Fitting a nanobody to a DUF4274 domain protein

The DUF4274 domain-containing protein of Erythrobacter sp. SG61-1L offers a largely helical site where aromatic and aliphatic side chains lie among acidic ones and beside a glycine-rich loop. A binder must cover the oily surface without burying unpartnered charges or hydrogen-bonding groups. All structures and binding changes described here were computed, not measured.

Target: MSAAAFALTGTSAAAADNLDCMSRPFEAGDQEVVDGFVRDFDLVEWSVTGGGEVLADVMNARADMCAIEFGWSDEAGTDAFLWLIGGFLEQGLKANAPISAEEIGRLEASFAAADEARLLRSMGPQIDPDFYGTAEPSDDDLIYLGGLLENSGVAATDENATFTGALLAARLTRIHWARVFAKN

Starting nanobody: QVQLQESGGGLVQAGGSLRLSCAASGRTSSIRVMGWFRQAPGKEREFVAAIITLVQFTKYVDSVKGRFTISRDNSKNTVYLEMNSLKPEDTAVYYCGAERRKYRIDTDESGYDYWGQGTQVTVSS

Numbering is sequential along each chain and follows no antibody scheme. Swapped residues always belong to the nanobody. Each variant was made from, and compared with, the running best, initially the starting design.

1. Glycine in place of Phe57, with isoleucine in place of Tyr103, reduced predicted binding. In CDR2, Phe57 had nestled among target residues including Trp46, Leu55, Phe81 and Ile85; in CDR3, Tyr103 had lain against the target's Thr78, Phe81 and Leu82. The variant could not be placed reliably, perhaps because both rings were gone.

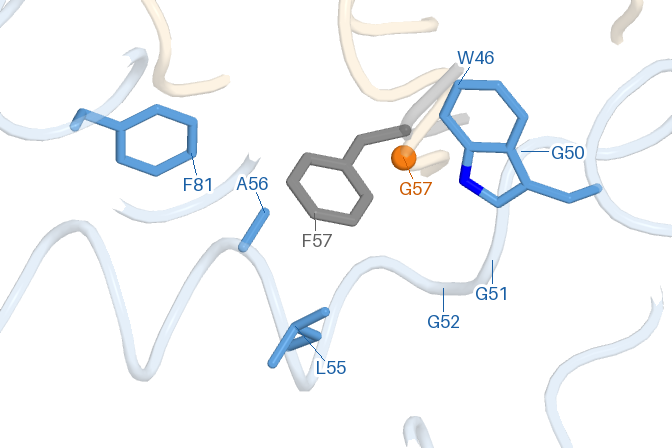
Glycine in place of Phe57 near target Trp46, Leu55 and Phe81, with the old side chain gray, the new residue orange and target residues blue. In every panel, a dashed line is a polar contact in that particular model; only those that persist from model to model count as bonds in the text.

2. With arginine in place of Ser29 and tyrosine in place of Arg104, predicted affinity decreased. Ser29, in CDR1, had touched the target's Asp130, and Arg104 had formed a salt bridge with its Asp64. Tyrosine cannot supply that charge, but the uncertain binding geometry left the cause open.

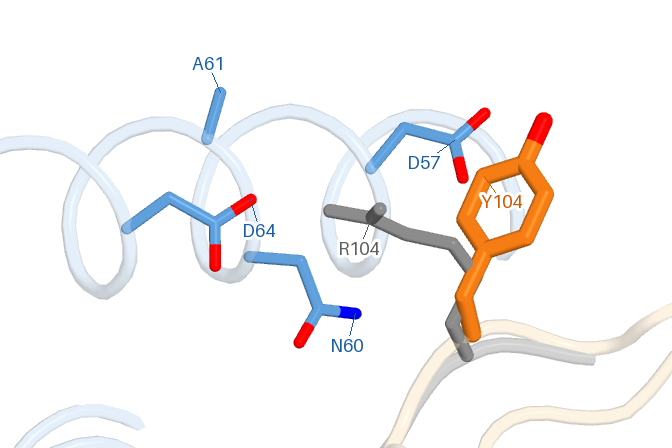
Tyrosine in place of Arg104, laid onto the earlier pose, near target Asn60 and Asp64.

3. Alanine in place of Ile52 and aspartate in place of Phe57 were together predicted to be harmful. Ile52 had only grazed the target's Ala56 and Phe81. No dependable arrangement emerged, though a carboxylate would plausibly suit the oily surroundings of Phe57 poorly.

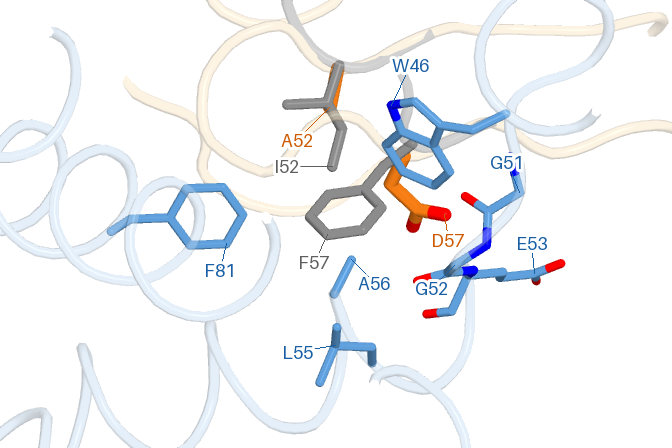
Alanine in place of Ile52 and aspartate in place of Phe57, laid onto the earlier pose, near target Trp46, Ala56 and Phe81.

4. A variant with phenylalanine in place of Tyr103 and tyrosine in place of Arg104 was predicted to bind more weakly. Its position on the target was unclear. The first swap removed only a hydroxyl, whereas the second removed the charge paired with target Asp64, making it the likelier suspect.

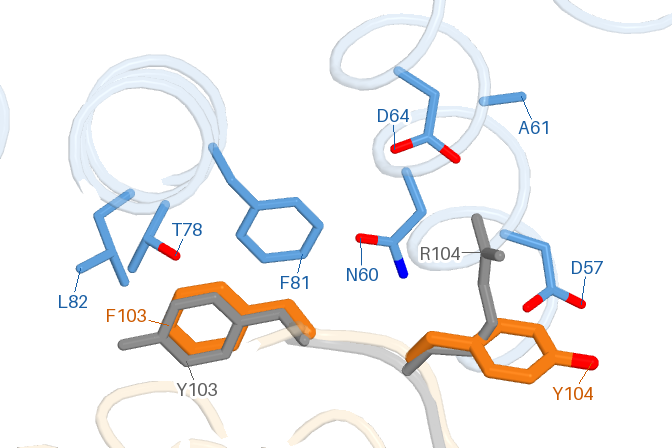
Phenylalanine in place of Tyr103 and tyrosine in place of Arg104, near target Asn60, Asp64 and Phe81.

5. Lysine in place of Ser30 and tryptophan in place of Phe57 left predicted binding essentially unchanged. Lys30 touched target Asp130 but lacked the former backbone hydrogen bond. The larger ring reached the target's Phe37 and Gly50 while leaving Trp46, Phe81 and Ile85, apparently an even trade. The starting design remained the running best.

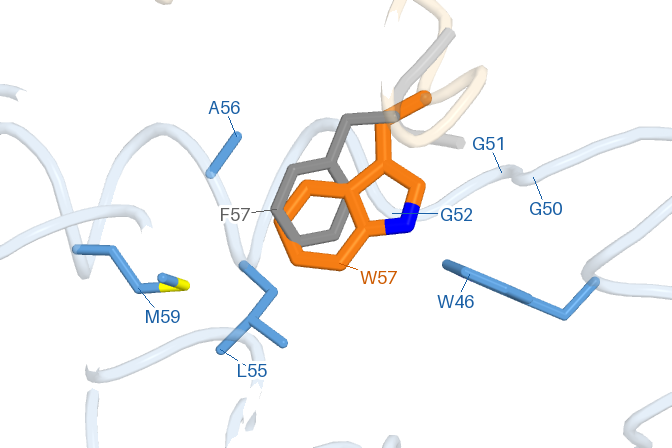
Tryptophan in place of Phe57, near target Trp46, Gly50 and Met59.

6. Predicted affinity decreased with glycine in place of Phe57 and arginine in place of Lys59. Arginine preserved the charge that had rested against target Glu53, so the missing ring seemed the more probable cause, although no trustworthy complex was obtained.

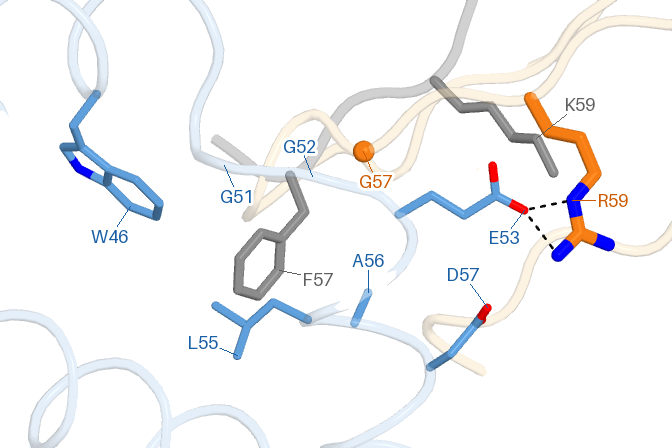
Glycine in place of Phe57 and arginine in place of Lys59, near target Trp46 and Glu53.

7. Proline in place of Ser29, with alanine in place of Tyr103, greatly improved predicted binding. Pro29 only brushed target Asp130. Ala103 gave up the ring's packing on target Thr78 and Leu82, but kept Phe81 and the backbone hydrogen bond to Asn60, adding another to Thr78. The nanobody's Arg101 and Lys102 also gained contacts, with target Thr78 and Asp74 respectively. The smaller side chain may have let CDR3 settle closer, though proline could have contributed. This became the running best.

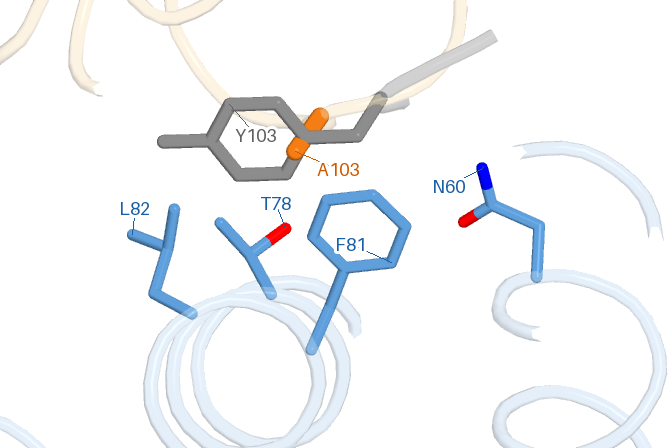
Alanine in place of Tyr103, near target Asn60, Thr78, Phe81 and Leu82.

8. Phenylalanine in place of Leu54 and asparagine in place of Arg104 were predicted to be severely damaging. Leu54, in CDR2, had fitted among the target's Leu82, Pro129 and Trp177. Crowding there, or losing the salt bridge to target Asp64, might explain why no convincing fit was found.

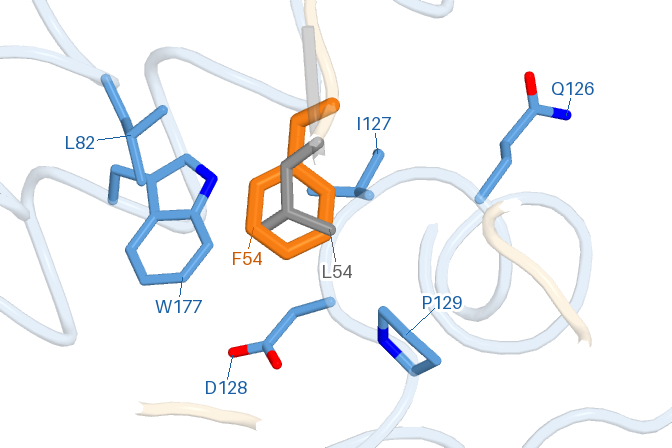
Phenylalanine in place of Leu54, near target Leu82, Pro129 and Trp177.

9. With glycine in place of Gln56 and leucine in place of Ile105, predicted affinity increased. Glutamine's packing on target Trp46 and hydrogen bonds to Ser47 and Gly51 disappeared. However, the nanobody's Thr58 gained a backbone hydrogen bond with target Glu53, and Leu105 packed on that glutamate, where isoleucine had made no steady contact. Glycine perhaps let CDR2 follow the target's loop more easily. Both swaps were carried forward.

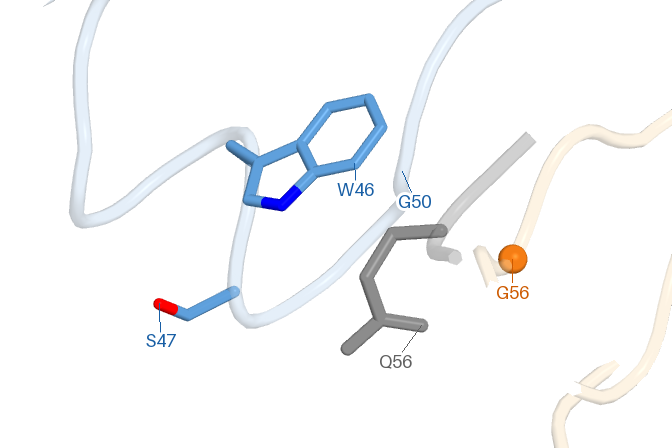
Glycine in place of Gln56, near target Trp46, Ser47 and Gly50.

10. Tyrosine in place of Phe57, with leucine in place of Arg104, sharply reduced predicted binding. The pair brought a hydroxyl to a hydrophobic pocket and removed the partner of target Asp64. Without a reliable structure, neither effect could be singled out.

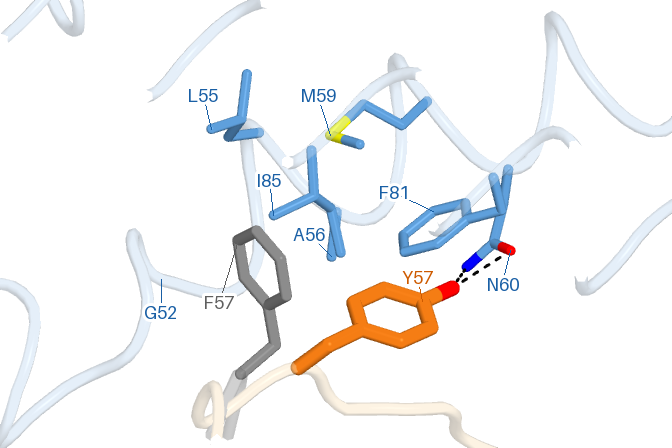
Tyrosine in place of Phe57, near target Leu55, Met59, Phe81 and Ile85.

11. Glycine in place of Ser30 and arginine in place of Lys102 were predicted to be helpful. Gly30 kept the backbone hydrogen bond to target Asp130 while losing serine's side-chain bond. Arg102 packed on target Asp74, although lysine's salt bridge was not seen in this comparison. These contacts did not explain the gain. The variant became the running best.

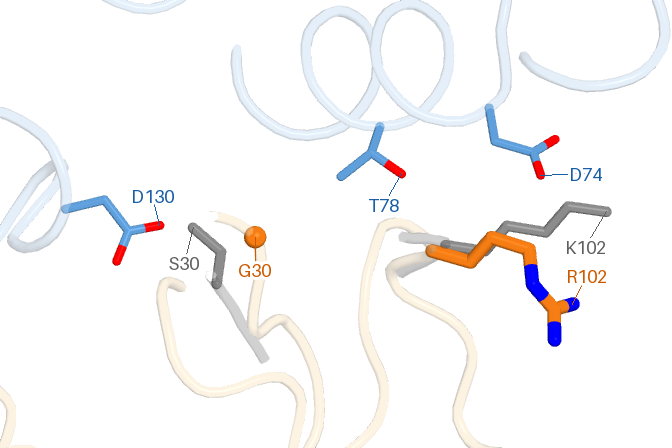
Glycine in place of Ser30 and arginine in place of Lys102, near target Asp130 and Asp74.

12. A variant with alanine in place of Leu54 and glutamate in place of Gly111 was predicted to bind more tightly. Ala54 retained target Leu82 and Trp177 but released Pro129, while position 111 in CDR3 made no steady contact before or after. The nanobody's Phe57 exchanged target Gly51, Met59 and Phe81 for Phe37 and Leu89, suggesting that reduced bulk let CDR2 reseat. Both swaps were kept.

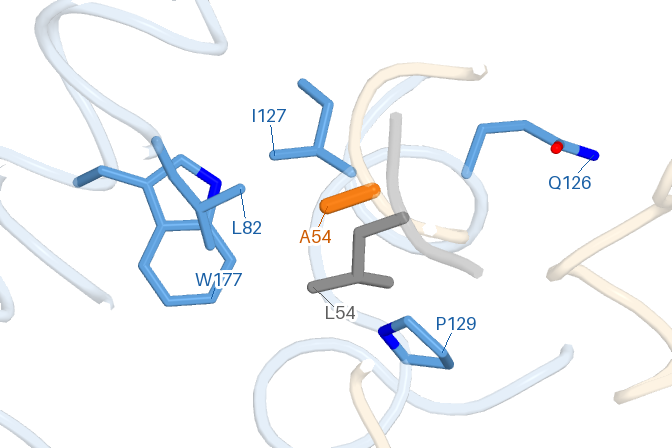
Alanine in place of Leu54, near target Leu82, Pro129 and Trp177.

13. Tyrosine in place of Arg101 and valine in place of Arg104 were predicted to be tolerated, without displacing the running best. Salt bridges to target Glu75 and Asp64 vanished, but Tyr101 retained the packing on Glu75 and the backbone bond to Thr78, and the nanobody's Val55 reached target Leu89. Neither salt bridge appeared indispensable in this setting.

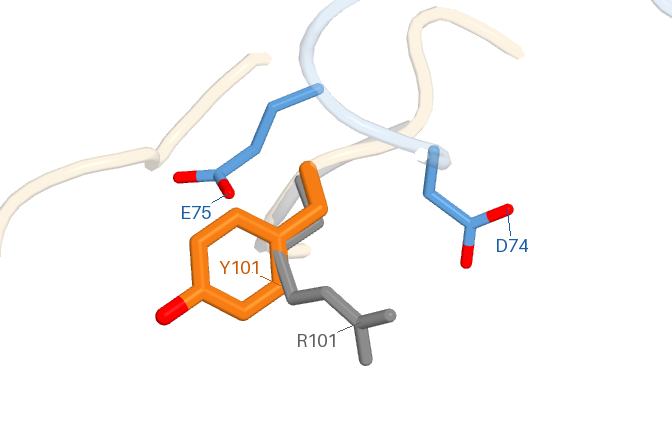
Tyrosine in place of Arg101, near target Asp74 and Glu75.

14. Predicted binding was reduced by leucine in place of Phe57 and asparagine in place of Arg102. Leucine touched target Phe81 but lost Phe37, Leu55, Ala56 and Leu89, apparently filling the pocket less completely. Asn102 lacked the salt bridge that Arg102 made with target Asp74 in the running best. Either loss could have mattered.

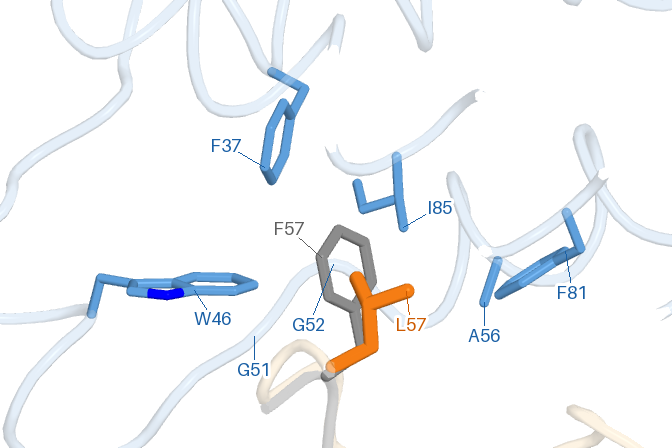
Leucine in place of Phe57, near target Phe37, Trp46, Phe81 and Ile85.

15. Valine in place of both Thr28 and Pro29 was predicted to be harmless but brought no clear gain. Both original residues had skimmed target Asp130; Val28 still did, and Val29 packed against it. Extra hydrocarbon beside a carboxylate presumably offered little, and neither swap was kept.

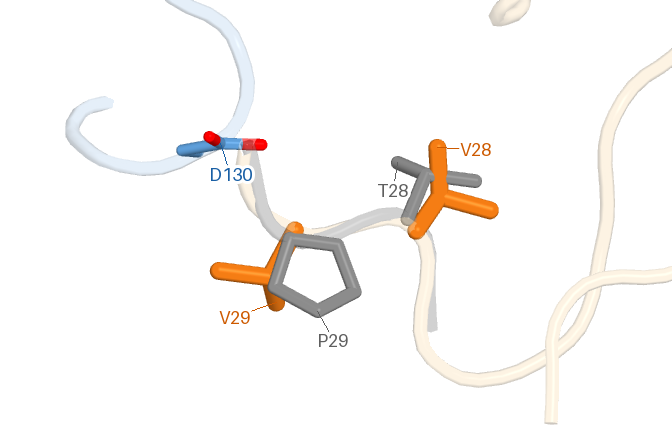
Valine in place of Thr28 and Pro29, near target Asp130.

16. With glutamate in place of Lys59 and glycine in place of Arg104, predicted affinity decreased steeply. Glu59 hydrogen-bonded to the target's backbone at Gly51, Gly52 and Glu53, but brought negative charge close to Glu53. The nanobody's Thr58 and Tyr60 lost hydrogen bonds to the target backbone. Since its Arg102 took over the salt bridge to target Asp64, repulsion and a disturbed CDR2 seemed the stronger explanation, though Gly104 may have loosened CDR3.

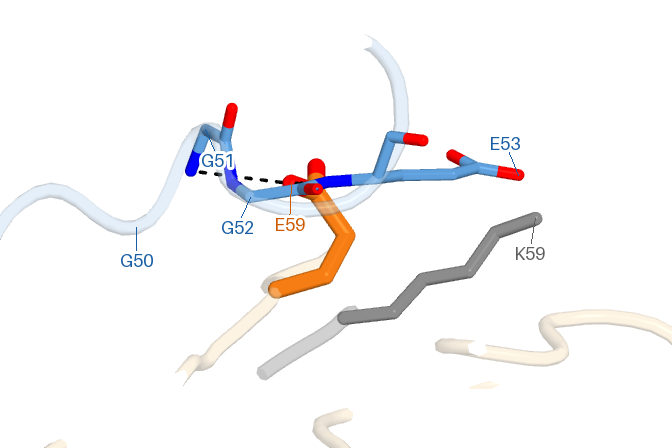
Glutamate in place of Lys59, near target Gly51, Gly52 and Glu53.

17. Phenylalanine in place of Val55 and methionine in place of Ala103 were predicted to be very damaging. Phe55 added target Phe41, Trp46 and Leu89 to valine's partners, and Met103 reached target Thr78 and Leu82. Yet the nanobody's Ala54 lost target Leu82 and Trp177, and its Phe57 lost Leu89. The added bulk probably pushed neighboring residues out of position.

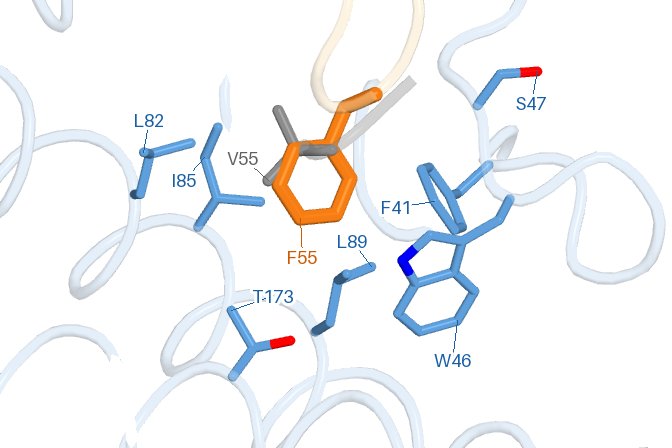
Phenylalanine in place of Val55, near target Phe41, Trp46, Ile85 and Leu89.

The best design overall was variant 12, predicted to bind far more tightly than the start, with a confidently modelled interface. It carried Pro29, Gly30, Ala54, Gly56, Arg102, Ala103, Leu105 and Glu111.

Final nanobody: QVQLQESGGGLVQAGGSLRLSCAASGRTPGIRVMGWFRQAPGKEREFVAAIITAVGFTKYVDSVKGRFTISRDNSKNTVYLEMNSLKPEDTAVYYCGAERRRARLDTDESEYDYWGQGTQVTVSS

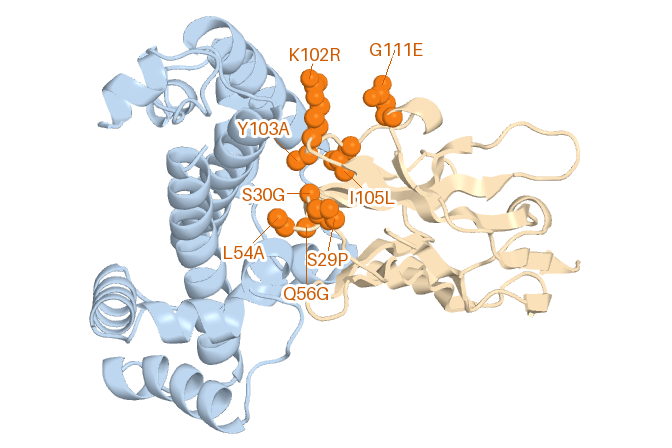
The final complex, with the target pale blue, the nanobody pale orange and side chains that differ from the start as orange spheres.

Because swaps came in pairs, individual preferences remain inferences. The predictions favor a nonpolar aromatic ring at nanobody position 57, in the pocket lined by target Phe37, Trp46, Leu55, Ile85 and Leu89. They favor small residues at nanobody positions 54, 55, 56 and 103, which seem to leave room for close packing and for hydrogen bonds from nanobody Thr58 to the target's glycine-rich loop and from the CDR3 backbone to target Asn60 and Thr78.

Around this core, the predictions favor positive side chains facing the target's acids: nanobody Lys59 by Glu53, Arg102 by Asp74 and, less strictly, Arg101 by Glu75 and Arg104 by Asp64. The nanobody's Arg32 and Lys76, never varied, also paired with target Asp130 and Glu136. The changes to avoid are a small or polar residue at nanobody position 57, an acid at 59, and bulk at 54, 55 or 103, even where it adds contacts.